Side-chain swaps in a minibinder against a poplar Bet v I family protein

The target is a Bet v I/Major latex protein domain-containing protein from Populus.

Target sequence: MAKEKHVETKIRDGSKDKFYHFFKCTVYLLTDICPNIVKSIKLIDGTTSWVASPGSHNVIEFKSRCVRGAIIEVKDTVTDVLDSSRTIIYKIDEYRKEDGGIGDITGVKLEVTDDDYARWIVSYNNTNPDEYLDLLKSVNEAVDNYINTHK

Starting binder sequence: MKKEELLKEIKRYKSKAENVKNAKEYKEYAREAFDILGDAIDLDDKELINELADIMQGAREHLDKLEEKEKQ

Here is the predicted structure of the unmutated complex.
């Protein structure tokens, strides 16, 4: 039976649409804005556009906070993009911790609410999702800072 | 921002992005591009959002090619 756990960040008032579109359109910028969290992100398996749509497939390498120098590799496929609710749903094709092997985190969902909360909801079976959720919360903070920096 | 002014800014960005020389310039232009994207989002103009996203992706691909050549 799959379990769910989430994190959320209150982002700056009025940022919800920019925050959502960051992930929908320009997620590759993560390596520029938070290189200490995201080592790399790449489109894979025939995906050629960074604009998310059902079937978009990518791999993200996060820097582990638990084991210095270790990588957490996440391969995901977008299953749904729901603009009206600022929601992107991903199937996790592979969650791999260096030295920890393959985990059973199976899905993640981004929701950016009408009242400016950025929420990540992780679906999992036996693998503790807390490190992944902590990384996602830190990504939230980095993206919120990026989109709200003085122009 | 009016759509006409936004189109002018997109053209300026595209010209800069086509001439990007290195990662430092790319990062400066990427911030500018995201600000322009924000203006398109405020207009709720899906076609402009997608057009700008395509231009931004092309700029990243150009940088990647430059960096690949440096490794050879």
């Amino acid at each position: 039976m799959a379990k769910e756990k989430h994190v959320e960040t209150k982002i700056r008032d009025g940022s919800k649409d920019k925050f959502y579109h960051f992930f929908k359109c320009t997620v590759y910028l993560l390596t520029d804005i938070c290189p200490n969290i995201v080592k790399s992100i790449k489109l894979i398996d025939g995906t050629t556009s960074w604009v998310a749509s059902p079937g978009s497939h990518n791999v993200i390498e996060f820097k582990s906070r638990c084991v210095r120098g270790a990588i957490i590799e996440v391969k995901d496929t977008v299953t749904d993009v729901l603009d009206s609710s600022r929601t992107i749903i991903y199937k996790i094709d592979e969650y791999r911790k260096e030295d920890g092997g393959i985990g059973d985190i199976t899905g993640v969902k981004l929701e950016v609410t009408d009242d400016d909360y950025a929420r990540w909801i992780v679906s999992y079976n036996n693998t503790n999702p807390d490190e992944y959720l902590d990384l996602l919360k830190s990504v939230n903070e980095a993206v919120d800072n990026y989109i709200n920096t003085h122009k | 921002m009016k759509k006409e002014e936004l189109l002018k800014e997109i053209k300026r960005y595209k010209s800069k992005a086509e001439n990007v020389k290195n990662a430092k310039e790319y990062k400066e232009y990427a911030r500018e591009a995201f600000d322009i994207l924000g203006d398109a989002i405020d207009l709720d103009d899906k076609e402009l959002i997608n057009e700008l996203a395509d231009i931004m992706q092309g700029a990243r691909e150009h940088l990647d090619k430059l960096e690949e050549k440096e490794k050879q």

All structures and changes in binding described here come from a computer model's assessment of predicted complexes, not from measurement.

1. The first candidate swaps D to I at position 35 in the binder's second helix, where the aspartate has no stable partner. Predicted affinity falls sharply. The isoleucine reaches target H150, a contact that does not explain the loss.

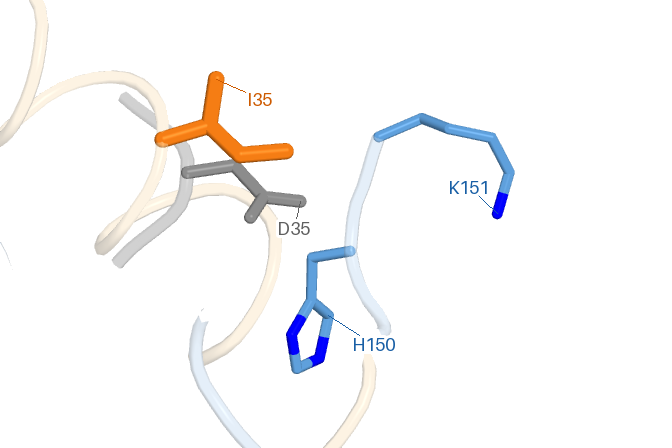
D to I at position 35 beside target H150 and K151, with the old side chain gray, the new one orange and target residues blue. Dashes in these pictures mark polar contacts in a single prediction; only those that persist from model to model count as bonds in the text.

2. Three swaps come together: R to P at position 31, L to F at 37 and R to K at 60. On the target, R31 meets Y146, L37 grazes T26, and R60 touches Y28, hydrogen-bonds to T31 and pairs with D32. Predicted affinity rises, and all three are carried forward. P31 only brushes the target and K60 lies against target Y28 and W50, while F37 covers target H21, C25 and T26. Binder D42 gains a salt bridge to target K18. The ring's wider coverage may help, but no swap is isolated.

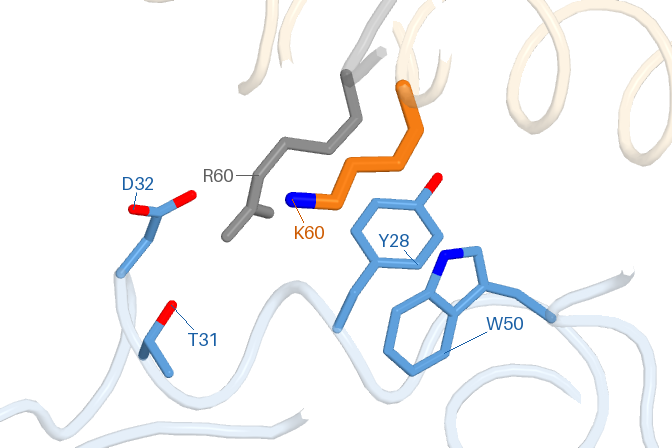
R to K at position 60, with target Y28, T31, D32 and W50.

3. A to G at position 53, in the third helix, removes a methyl group resting on target C25. This is predicted to impair binding severely. The binder docks differently, with G53 skimming target Y28 and W50. Glycine probably costs both a snug contact and helix stability.

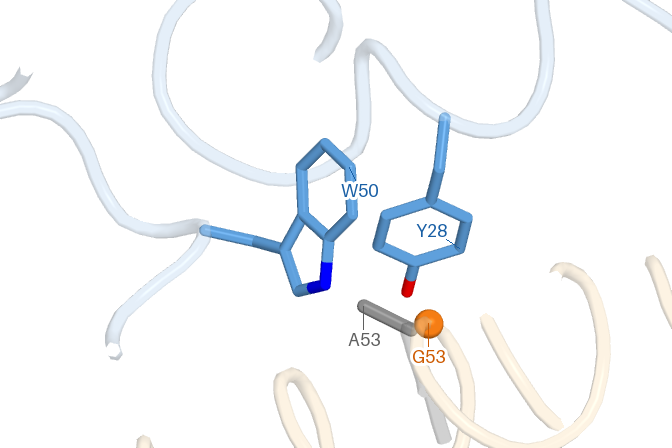
A to G at position 53 near target Y28 and W50, with the old binder overlaid on the new pose.

4. D to W at position 42 replaces the salt-bridge partner of target K18. By the model, this candidate is much less likely to bind. Tryptophan finds no lasting contact, and although binder F34 now touches that lysine, this apparently cannot replace the charge pair.

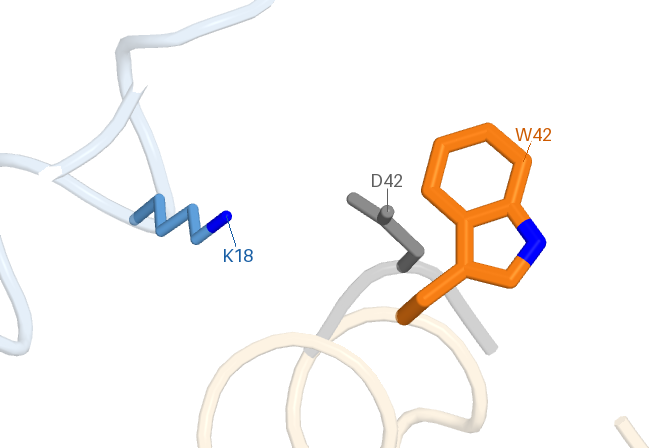
D to W at position 42, with target K18.

5. Next come F to Y at position 37, D to M at 42 and I to L at 49. The old residues respectively cover target H21, C25 and T26, pair with K18, and graze H21. Predicted affinity falls steeply. The model cannot place the binder reliably, so there are no contacts to interpret.

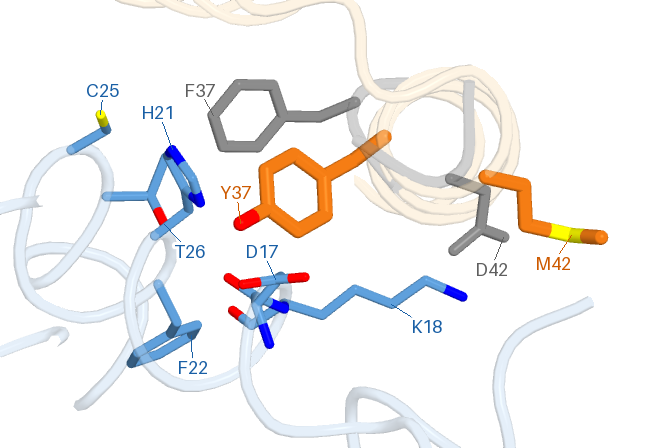
F to Y at position 37 and D to M at 42, overlaid on the earlier pose near target K18, H21, C25 and T26.

6. This candidate combines I to L at position 41, I to R at 49 and E to I at 61. I41 sits against target D17, K18 and H21, while I49 and E61 brush target H21 and T48 respectively. The set is predicted to be very harmful. R49 pairs with target D83 and I61 has no steady partner, but both L41 and binder D42 lose target K18, which may outweigh the new bridge.

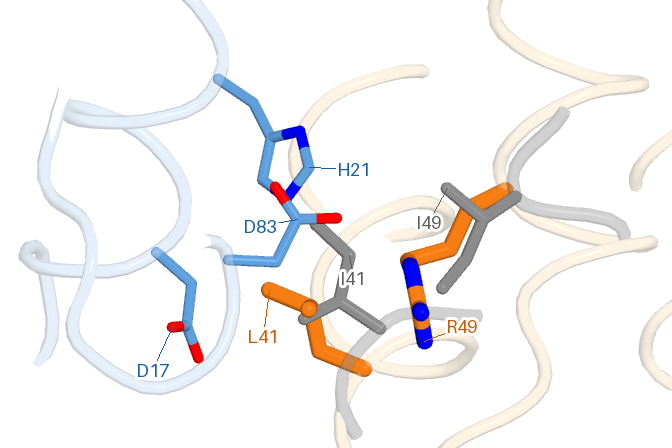
I to L at position 41 and I to R at 49 near target D17, H21 and D83, with the old binder overlaid on the new pose.

7. K to F at position 60 changes the residue lying against target Y28 and W50. Predicted affinity drops a long way, and no reliable docking emerges. Despite its aromatic neighbours, this site may prefer a flexible, positive side chain such as lysine or arginine.

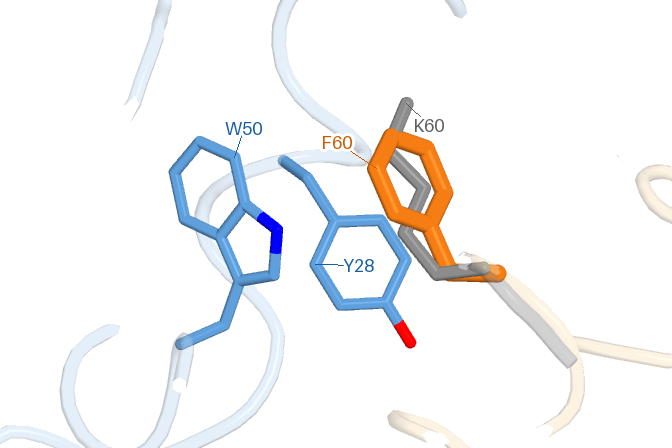
K to F at position 60, with target Y28 and W50.

8. P to V at position 31 alters a light contact with target Y146 and H150. The model finds binding far less likely and leaves the binder's placement uncertain. Proline's sparse contacts do not explain so large an effect.

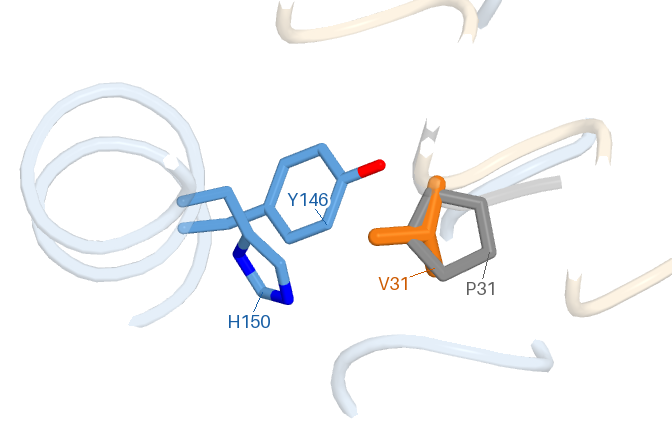
P to V at position 31, overlaid on the earlier pose near target Y146 and H150.

9. Q to R at position 57 replaces a glutamine that touches target S49 and W50 and hydrogen-bonds to the backbone of T48 and W50. The swap is predicted to impair binding greatly. Arginine contacts target Y28 and W50, with a backbone hydrogen bond to Y28. Losing the amide's bonds to the loop is a plausible cost.

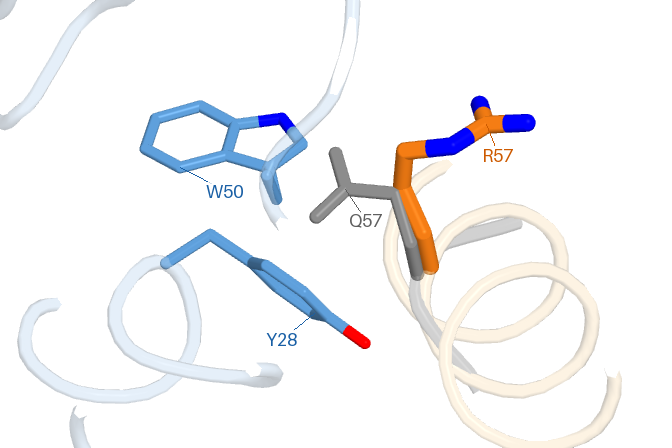
Q to R at position 57 near target Y28 and W50, with the old binder overlaid on the new pose.

10. M to R at position 56 changes the side chain resting on target T26. Predicted affinity falls heavily, and the model settles on no dependable arrangement. A charge is probably hard to accommodate where methionine fits.

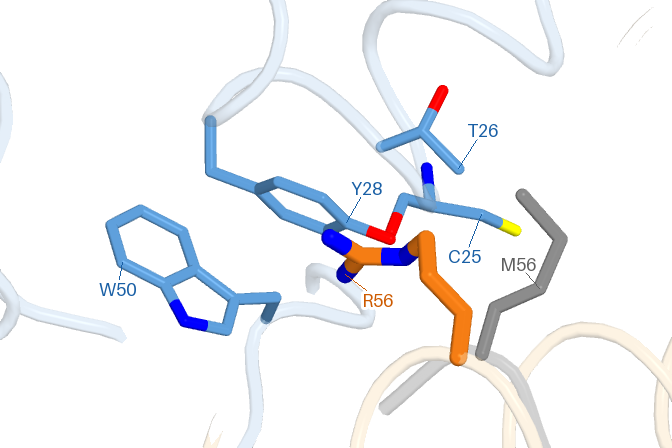
M to R at position 56, overlaid on the earlier pose near target C25, T26, Y28 and W50.

11. F to Y at position 37, now alone, adds a hydroxyl to the ring covering target H21, C25 and T26. It is predicted to be strongly harmful. Tyrosine keeps the first two contacts and hydrogen-bonds to H21 but loses T26, suggesting that the hydroxyl unseats the ring.

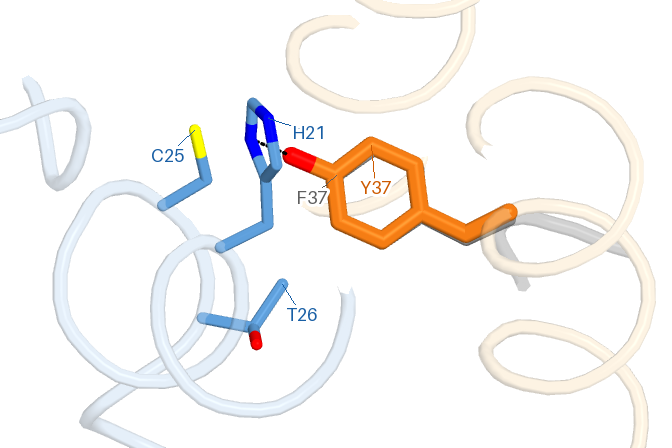
F to Y at position 37, with target H21, C25 and T26.

12. I to L at position 41, also alone, reshapes the contact with target D17, K18 and H21. Predicted affinity falls sharply. Leucine loses target K18, binder D42 loses its salt bridge, and binder F37 leaves target T26. Despite gains elsewhere, isoleucine's branching seems important for seating this helix.

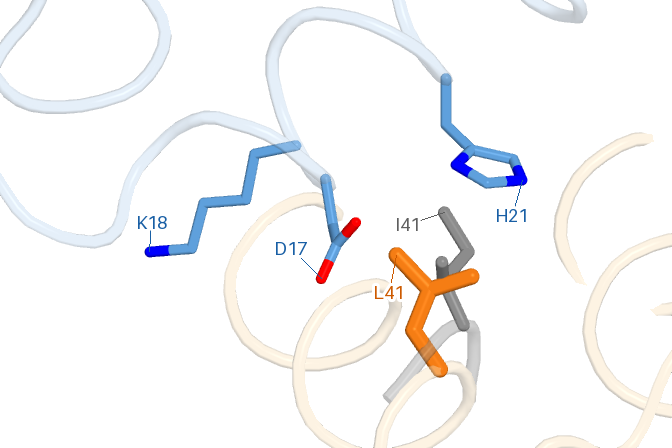
I to L at position 41 near target D17, K18 and H21, with the old binder overlaid on the new pose.

13. I to E at position 41 puts a carboxylate on that same patch. Binding becomes much less likely, by the model. Glutamate hydrogen-bonds to target H21 but sits close to target D17, and the like charges probably repel.

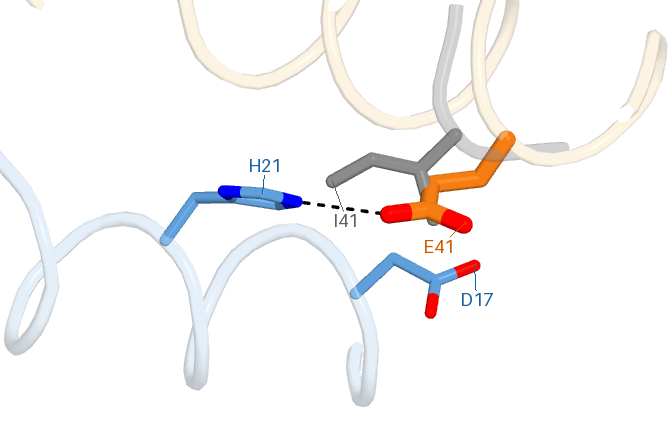
I to E at position 41 near target D17 and H21, with the old binder overlaid on the new pose.

14. F to L at position 37 comes with I to V at 55 and A to G at 59. Of these, only F37 steadily touches the target, at H21, C25 and T26. The combination is predicted to impair binding severely. L37 merely grazes target H21, and the other two still lack partners. Lost ring coverage and a glycine-weakened helix could both contribute.

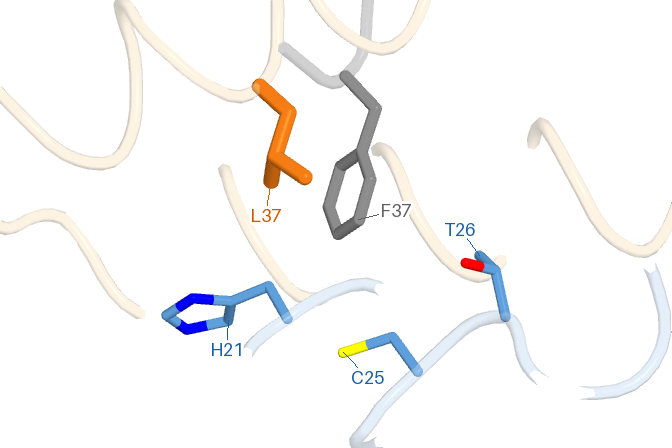
F to L at position 37, with target H21, C25 and T26.

15. D to I at position 35 returns, this time on candidate 2, the best design so far, where the aspartate touches target H150. Predicted affinity rises, and the swap is kept. Isoleucine lies against both H150 and K151 of the target. The three earlier swaps presumably position it better than the starting design does.

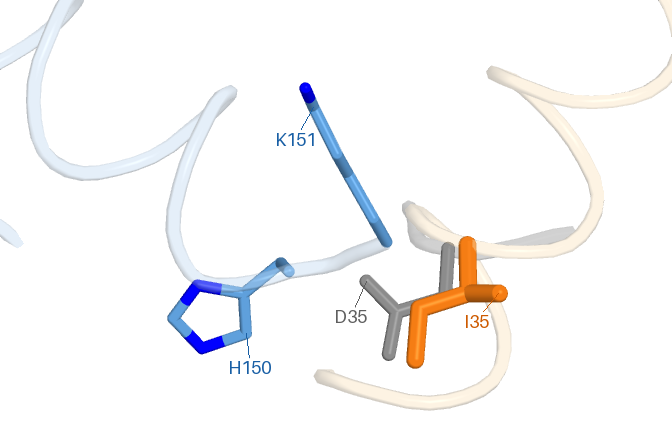
D to I at position 35, with target H150 and K151.

16. This candidate carries A to W at position 30, F to L at 34 and Q to Y at 57. A30 brushes target Y146, F34 contacts target F22, Y146 and I147, and Q57 holds the target's T48 to W50 loop. Predicted affinity is about unchanged, and the set is not kept. The binder shifts, with W30 meeting target D32, I33 and Y146, L34 losing target F22, and Y57 contacting target Y28 and W50. Gains and losses may cancel.

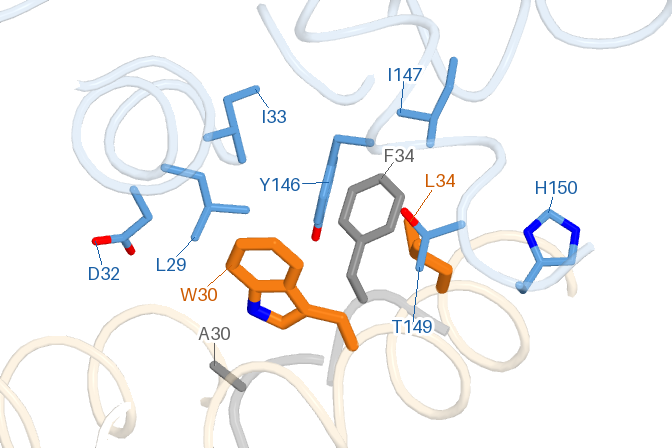
F to L at position 34 and A to W at 30, with target residues including D32, I33, Y146 and I147.

17. F to M at position 37 puts a flexible chain in place of the ring over target H21, C25 and T26. The swap is predicted to be very harmful. Methionine only skims target C25, and binder D42's salt bridge disappears. As the tyrosine and leucine candidates also suggest, this patch seems to need a broad, nonpolar ring.

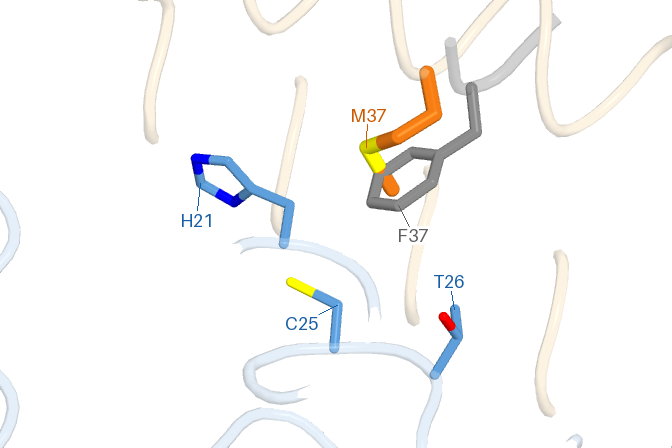
F to M at position 37, with target H21, C25 and T26.

18. F to Y at position 34 modifies the ring against target F22, Y146 and I147. It is predicted to be harmless but no real gain, so phenylalanine stays. Tyrosine keeps those contacts and adds target L29, while binder Q57 loses part of its hold on the loop. This site apparently has room for a hydroxyl.

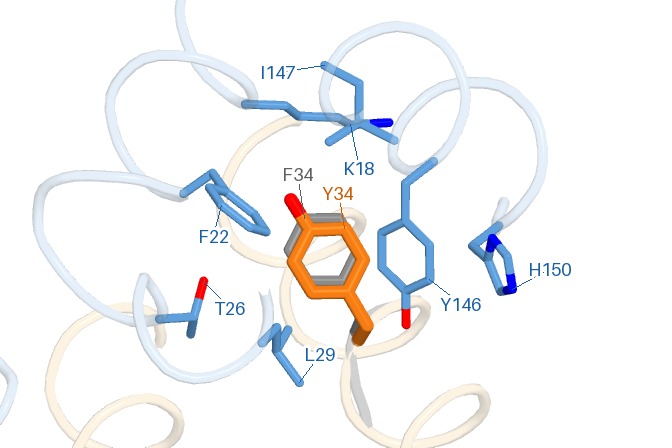
F to Y at position 34, with target residues including F22, L29, Y146 and I147.

19. Y to W at position 26 enlarges a second-helix residue with no stable target contact. This is predicted to improve binding and is kept. Tryptophan rests against target Y28 and hydrogen-bonds to target D32, probably because the indole offers a wider face and a well-placed NH. Binder Q57 also trades its bond to target T48 for one to Y28.

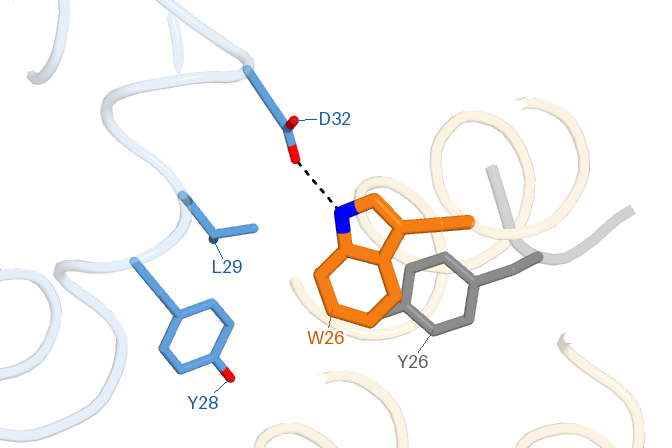
Y to W at position 26, with target Y28, L29 and D32.

Candidate 19 is the best overall, with predicted binding far better than the start's. It carries Y to W at position 26, R to P at 31, D to I at 35, L to F at 37 and R to K at 60.

Final binder sequence: MKKEELLKEIKRYKSKAENVKNAKEWKEYAPEAFIIFGDAIDLDDKELINELADIMQGAKEHLDKLEEKEKQ

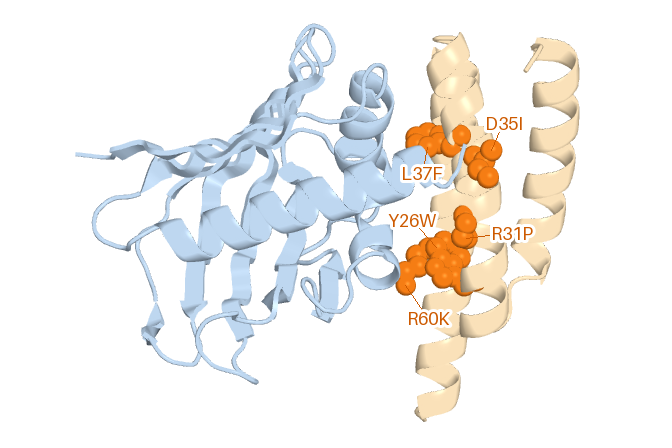
The final complex, with the target pale blue, the binder pale orange and side chains that differ from the start as orange spheres.

The predictions favor a closely fitted, mostly nonpolar second helix. F37 covers target H21, C25 and T26, I41 meets target D17, K18 and H21, and acidic D42 pairs with target K18. Position 34 accepts either F or Y against target F22, Y146 and I147. W26 engages target Y28 and D32, while I35 helps at target H150 and K151 only in the design already carrying P31, F37 and K60. On the third helix, they favor small A53 at target C25, uncharged M56 at target T26, the Q57 amide at the target's W50 loop, and flexible K60 beside target Y28.

They disfavor tyrosine or a non-aromatic chain at binder position 37, leucine or an acid at 41, tryptophan at 42, valine at 31, glycine at 53, arginine at 56 or 57, and phenylalanine at 60. Even conservative swaps at 37 and 41 carry a large predicted cost, so shape appears to matter there along with hydrophobicity.